The target was a transcriptional regulator from Eubacteriales.

Target sequence: MYLKRLRELREDHDLKQTDIAKLLGIHQPVYSRYERGYQNIPLEHLVKLADFYQVSLDYIFERTEEK

Starting antibody Fv, with residues numbered sequentially along each chain: VH: EVQLVESGGGLMRPGGSLKLSCAASGFTVSDYQVSWVRQTPEKRLEWVAYIQLDNDYKYYADTEKGRFTISRDNAKNTLYLQLSSLKIEDTAMYYCVRREKGKLFVYYWGQGTSVTVSS VL: DIKMTQSPSSMYASLGERVTFTCKASQDVIKLVSWFQQRPGKSPKTLIYRASKLMDGVPSRFSGSGSGQDYSLTISSLEYEDMGVYFCLQGFGQIYTFGGGTKLELK

Predicted starting complex, target first:
Amino acid sequence: MYLKRLRELREDHDLKQTDIAKLLGIHQPVYSRYERGYQNIPLEHLVKLADFYQVSLDYIFERTEEK
Amino acid sequence: EVQLVESGGGLMRPGGSLKLSCAASGFTVSDYQVSWVRQTPEKRLEWVAYIQLDNDYKYYADTEKGRFTISRDNAKNTLYLQLSSLKIEDTAMYYCVRREKGKLFVYYWGQGTSVTVSS
Amino acid sequence: DIKMTQSPSSMYASLGERVTFTCKASQDVIKLVSWFQQRPGKSPKTLIYRASKLMDGVPSRFSGSGSGQDYSLTISSLEYEDMGVYFCLQGFGQIYTFGGGTKLELK
């Protein structure tokens, strides 16, 4: 599943993929595959990013435009 | 205008219980991460607990060891902190804080409510 | 928990002086550091977020810097209204932690 808003949120905050990988406790190539949609992100990480960015999961899934 | 008004503090004996309130106005409390932060008499700041927006996940500092409960009442737009089994070291000014959106780790602070625990 | 070691614990400085506060994190916190000012008798307010980004309405004499484990806040020319206690905060961990604070007093 491609979740384009993960990249948008990261870039909006001037964060590198290596920063997010460190936040999640994973290697950067793993996070890169999540962000590009080549591998599904585990729900635990997704919830952590939603909480980190202060957005709903519905926003990340493009089910709302409200952050 | 955003406002956070804490209340419910007081003088307590060790082992007592107290419920702190934070009345929010100018925003919907469930739309934000909201927290309790305390300042000890030595002026040290400690994050006590926070509750996430939307999902109601709650996080507690290890220092309270399961004695405190954060909650919110969306109908009253109010955040709570239930303090139980109070100890002398829980003496502090307790602040309600709201995390801002769009900026990382930026907070709006209330005025605080004082809790004193002494024998 | 991630420890934030803040120094000095207190300082005296003269008007117009450059002053610097430092915080060292026990691990890399990827610039997830905020700085707060607490004026006497007031609640803390955020001055700096993301290590170096200045909040709206904060005077330009304030600046922040740092990366990895080492962070600093600088006041380029001290003014009377800058007296108070300054705190750093890390937001990297699940539990956020403050530095011990630096009390700034007029010499």

All structures and binding effects described here were predictions drawn from modelled interfaces, not measurements.

The first step, heavy Y59->F/heavy L104->I, greatly decreased predicted affinity relative to the starting design, which remained the incumbent. Heavy Y59, in CDR-H2, had grazed target D51, and without its hydroxyl it made no steady contact. In CDR-H3, isoleucine packed against target H13 and F52 just as leucine had. Moving the branch point closer to the backbone may have spoiled the fit, but the two substitutions could not be judged separately.

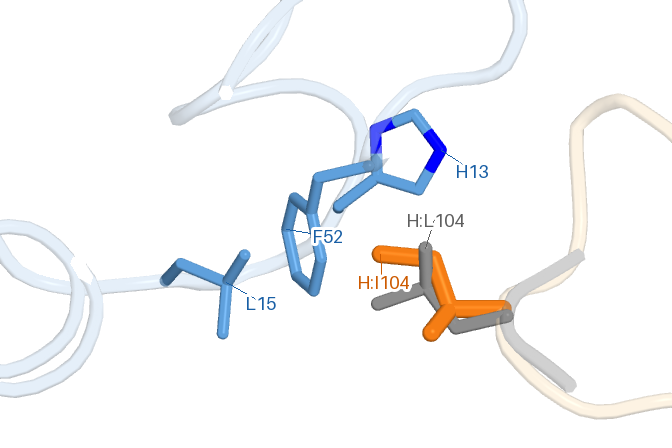
Heavy L104->I beside target H13, L15 and F52, with the old side chain in gray, the new one in orange and target residues in blue. Only one of the repeated predictions is pictured each time, with dashes for its possible hydrogen bonds; the description keeps to bonds found in a majority of the models.

Heavy Y32->D, in CDR-H1, was computed to be strongly unfavorable and was dropped. Either side chain only brushed target Q54, but contacts shifted elsewhere. Heavy Q33 lost its backbone hydrogen bond to target Q54, while heavy R99 gained a hydrogen bond to that residue. Light R50 gave up the target D14 backbone and L15 to rest against target H13. The aromatic ring may have supported the surrounding loops in a way that a small carboxylate could not.

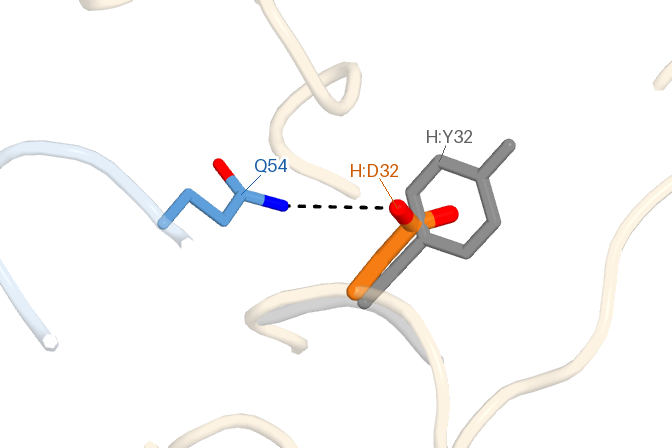
Heavy Y32->D near target Q54.

With heavy F105->Y, predicted affinity decreased, and phenylalanine was retained. Both rings packed from CDR-H3 against target F52, so the contacts did not explain the difference. The added hydroxyl may have been costly to bury beside a nonpolar partner.

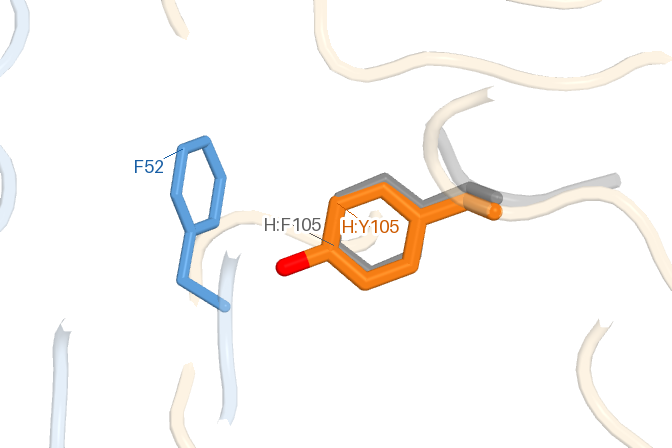
Heavy F105->Y next to target F52.

The next step, heavy L53->Q/light M55->E, increased predicted affinity and became the incumbent. In CDR-H2, leucine had packed against target Q54, whereas glutamine lay lightly along target Q54, V55 and S56. Heavy Q33 lost its backbone hydrogen bond to target Q54. Light position 55, in CDR-L2, had no steady target contact before or after. Polar side chains may have suited these peripheral sites, although the contacts offered no clear reason and neither substitution could be credited alone.

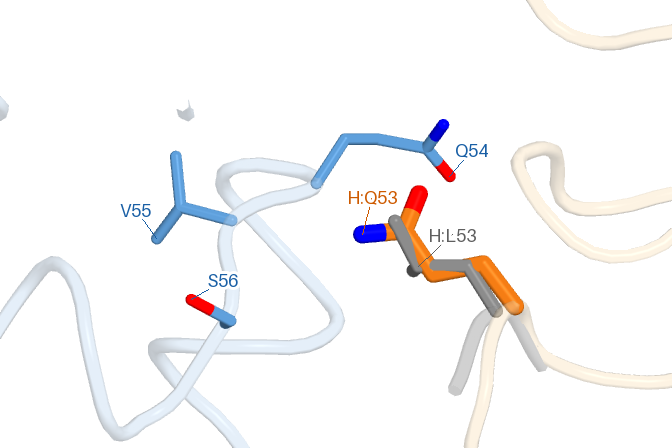
Heavy L53->Q alongside target Q54, V55 and S56.

Predicted affinity fell steeply with heavy L104->F, which was rejected. The ring kept leucine's partners, target H13 and F52, and also reached target L15 and Y53, while light R50 lost a salt bridge that it made with target D19 in the incumbent. Touching more of the target evidently did not mean fitting it better, and the rigid ring may have crowded the site.

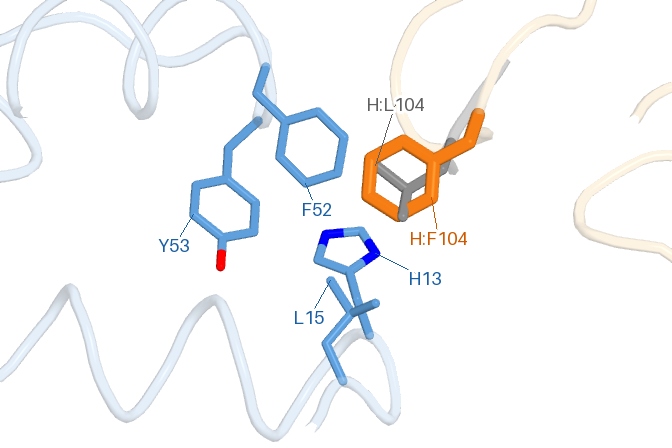
Heavy L104->F among target H13, L15, F52 and Y53.

Heavy Y59->Q/light F92->Y was computed to be highly unfavorable, leaving the incumbent in place. Neither residue at heavy position 59 held a steady target contact. In CDR-L3, light F92 had packed against target K22 and L23. Tyrosine kept the leucine contact but exchanged packing on the lysine for a hydrogen bond to its backbone. This may have been a poor trade, since the long hydrocarbon stem of lysine makes a useful packing surface, though the heavy substitution could also have contributed.

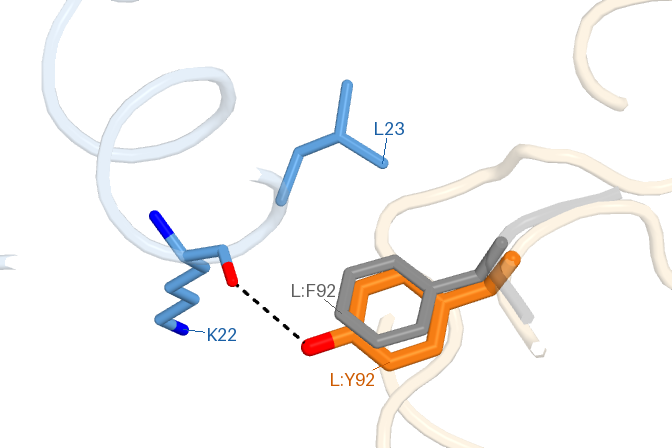
Light F92->Y beside target K22 and L23.

Light Y96->P was computed to be favorable and was carried into the incumbent. Neither side chain made steady contact with the target, so the effect was presumably indirect. Proline restricts the backbone and might have held CDR-L3, including light F92, in a useful shape.

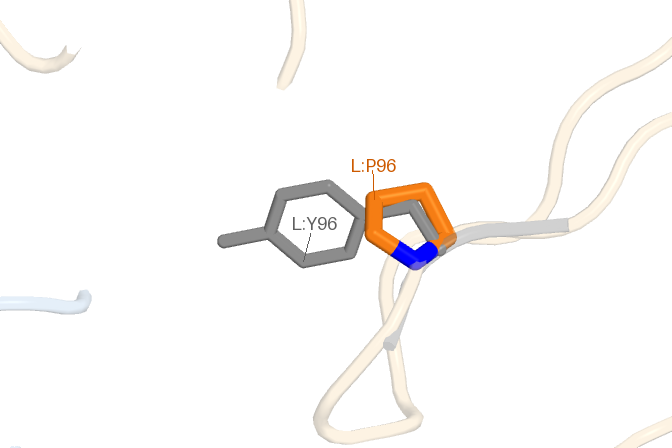
Light Y96->P, with no target residue close enough to be drawn.

For light F92->R, predicted affinity decreased sharply, and the substitution was discarded. Arginine packed against target K22 and hydrogen-bonded to its backbone, but abandoned target L23. Further hydrogen bonds formed from heavy Y59 to target D51, heavy R99 to target Q54 and light R50 to the target H13 backbone, while light R50 lost its salt bridge with target D19. The new bonds apparently could not compensate. Like tyrosine, arginine packed against only one of phenylalanine's two partners, and it also put a positive charge beside a lysine.

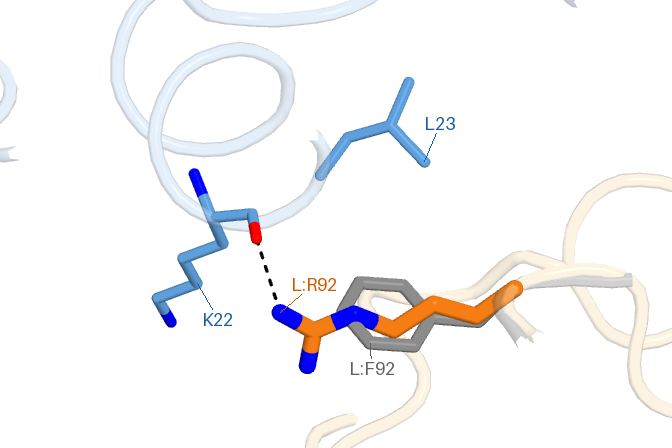
Light F92->R beside target K22 and L23.

Heavy Q52->N/heavy L104->K brought a large decrease in predicted affinity and was not adopted. In CDR-H2, the shorter amide preserved both the hydrogen bond and the packing with target D51. Lysine, however, lost leucine's contacts with target H13 and F52 and found no steady replacement, and light R50 came away from target L15 and D19. Placing a charge at a hydrophobic contact seemed the likelier cause, although the pair did not isolate it.

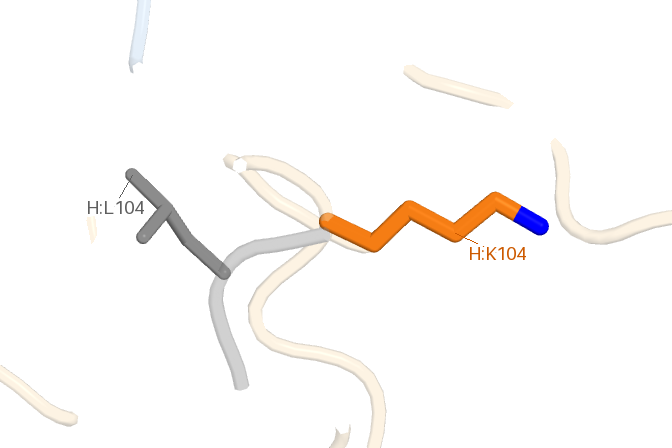
Heavy L104->K, with the old binder laid onto the new pose and no target residue close enough to be drawn.

Heavy L104->M was computed to be unfavorable, so leucine stayed. Methionine maintained the packing against target H13 and F52 and extended to target Y53. Its flexible, nonpolar chain may have adapted better than the phenylalanine ring, which had cost more, without matching the compact fit of leucine.

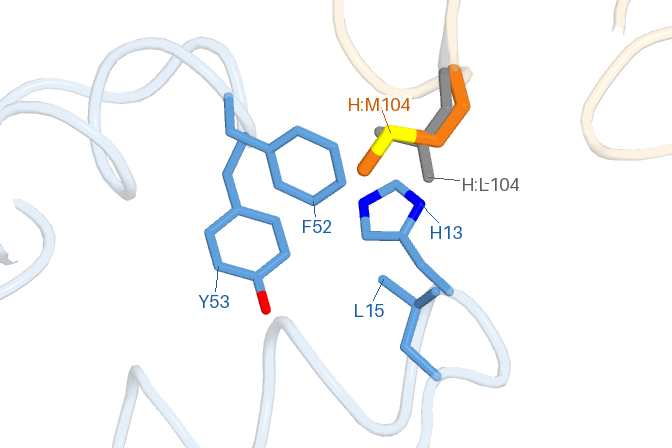
Heavy L104->M among target H13, L15, F52 and Y53.

Heavy L104->Y lowered predicted affinity substantially and was set aside. Tyrosine packed against target H13 and hydrogen-bonded to it, but lost target F52, while light R50 stopped packing against target L15. Together, the variants at heavy position 104 suggested a site that selected for leucine's size and shape as well as its hydrophobicity.

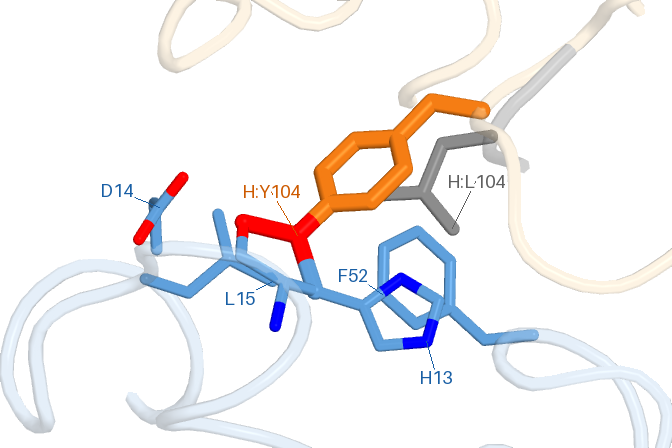
Heavy L104->Y near target H13, D14, L15 and F52.

The step heavy R99->Q/light D28->E decreased predicted affinity, and the incumbent stood. In CDR-H3, glutamine still packed against target Q54 but lacked arginine's hydrogen bond to the target F52 backbone. In CDR-L1, aspartate had formed a salt bridge with target K22, which the longer glutamate scarcely met despite having the same charge. Heavy E100 gained a backbone hydrogen bond to target Q54. Either lost interaction could have mattered, and both appeared to depend on side-chain length.

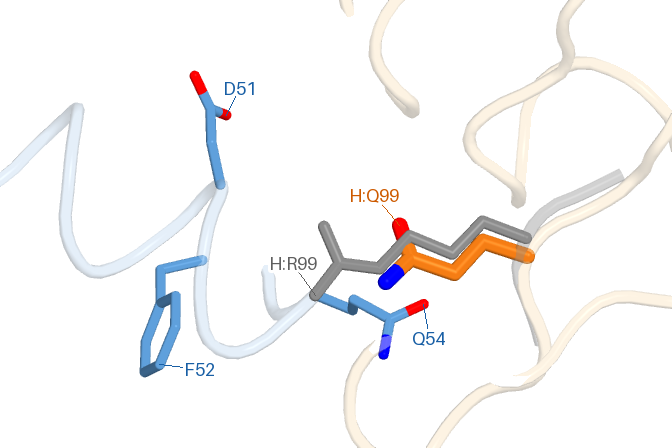
Heavy R99->Q near target D51, F52 and Q54.

With light R50->Q, in CDR-L2, predicted affinity increased, giving a new incumbent. Arginine had hydrogen-bonded to the target D14 backbone, packed against target L15 and formed a salt bridge with target D19. Glutamine replaced all this with a hydrogen bond to the target H13 backbone. The neutral amide may have been cheaper to desolvate than the bulky charged group. The result also suggested that losing the arginine's contacts had not, by itself, caused the earlier decreases.

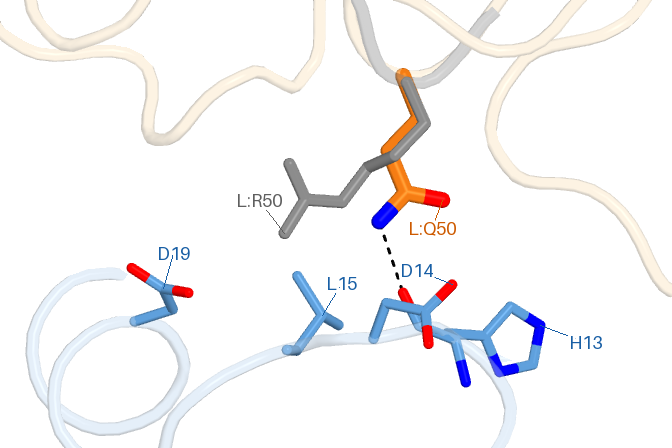
Light R50->Q near target H13, D14, L15 and D19.

Heavy F105->L/light L32->I was computed to be unfavorable and was not kept. Both original residues had packed against target F52. Isoleucine in CDR-L1 continued to do so, but the smaller leucine in CDR-H3 made no steady target contact. Loss of the packing between aromatic rings was a plausible cause, although the altered branching at light position 32 might have shared in it.

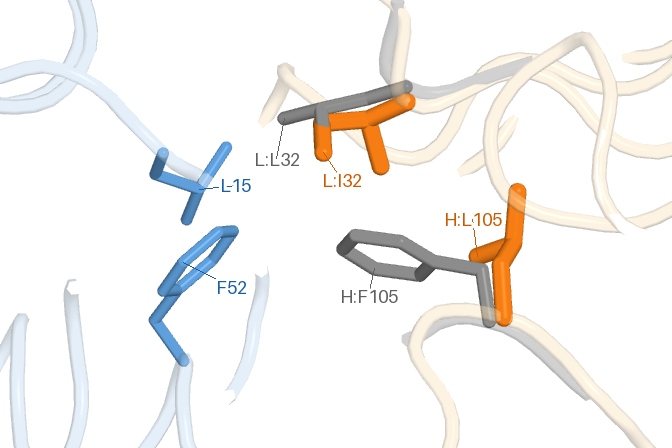
Light L32->I and heavy F105->L around target L15 and F52.

Predicted affinity decreased markedly with light I30->H, and isoleucine was retained. From CDR-L1, it had packed against both target D19 and K22. Histidine kept only the lysine contact, and nearby light D28 lost its salt bridge to that same lysine. A flat, polar ring probably fitted less well against the carbon portions of these charged side chains.

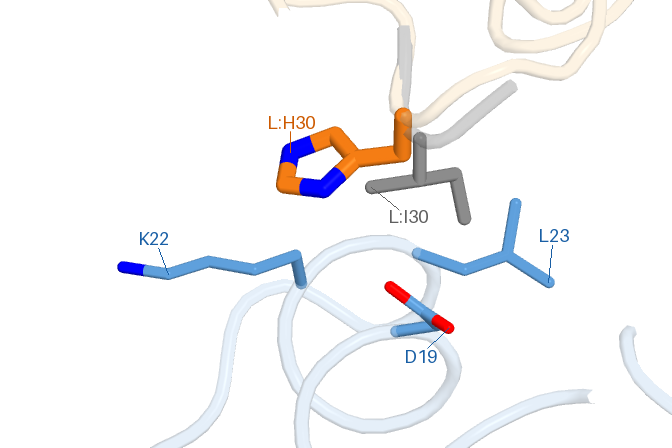
Light I30->H near target D19, K22 and L23.

Heavy Q52->K left predicted affinity essentially unchanged, so the incumbent kept glutamine. Lysine still packed against target D51 and replaced the hydrogen bond with a salt bridge. Heavy R99 and light K53 gained hydrogen bonds to the backbones of target D51 and H13, respectively. The attraction between charges may have been offset by the cost of removing their water.

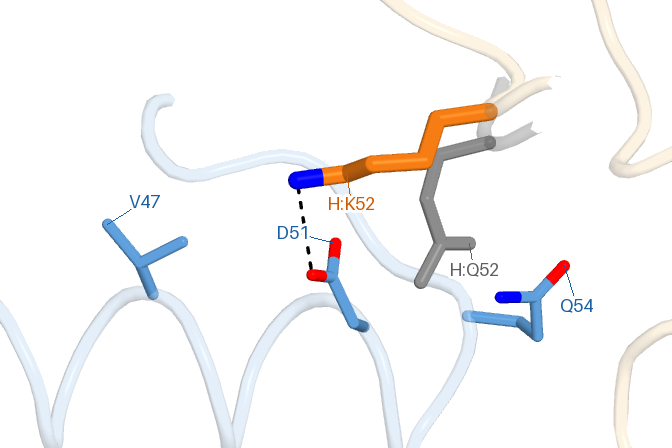
Heavy Q52->K near target V47, D51 and Q54.

Heavy Q33->R/light I30->T was computed to be very unfavorable and was rejected. In CDR-H1, glutamine had only grazed target Q54, whereas the arginine variant formed a backbone hydrogen bond to it. Heavy R99 and E100 also gained backbone hydrogen bonds to target Q54, and heavy K101 packed against it. Threonine, like histidine before it, kept target K22 but lost target D19. This hinted again that light position 30 needed a nonpolar side chain spanning both, though the arginine's share in the outcome was unknown.

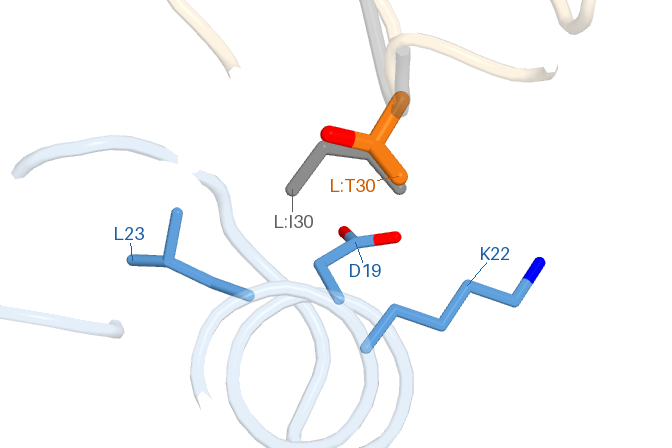
Light I30->T near target D19, K22 and L23.

The best design overall therefore carried heavy L53->Q/light R50->Q/light M55->E/light Y96->P. Its predicted affinity was far higher than that of the starting design, and its interface was modelled with confidence.

Final Fv: VH: EVQLVESGGGLMRPGGSLKLSCAASGFTVSDYQVSWVRQTPEKRLEWVAYIQQDNDYKYYADTEKGRFTISRDNAKNTLYLQLSSLKIEDTAMYYCVRREKGKLFVYYWGQGTSVTVSS VL: DIKMTQSPSSMYASLGERVTFTCKASQDVIKLVSWFQQRPGKSPKTLIYQASKLEDGVPSRFSGSGSGQDYSLTISSLEYEDMGVYFCLQGFGQIPTFGGGTKLELK

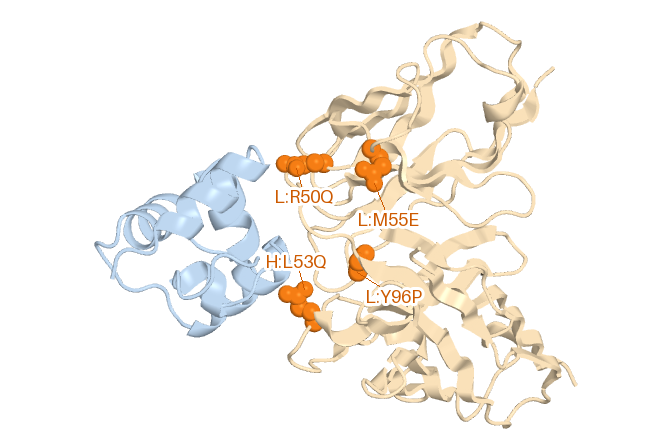
The whole final complex, with the target in pale blue, the binder in pale orange and side chains that differ from the start as orange spheres.

For this target, the predictions favored nonpolar packing around target F52, supplied by leucine at heavy 104, phenylalanine at heavy 105 and leucine at light 32, with heavy L104 also covering target H13. At a second patch they favored light I30 across target D19 and K22, and light F92 across target K22 and L23. The preferred polar contacts ran from heavy R99 to the target F52 backbone, light D28 to target K22, light K53 to target D14, and a neutral glutamine at light 50 to the target H13 backbone. Target D51 accepted glutamine or lysine at heavy 52 about equally.

Away from the main contacts, the predictions favored tyrosine at heavy 32, proline at light 96 and, as a pair, glutamine at heavy 53 with glutamate at light 55. They argued against bulkier or reshaped side chains at heavy 104, against hydroxyls or charges in the nonpolar patches, and against giving up close packing for additional hydrogen bonds.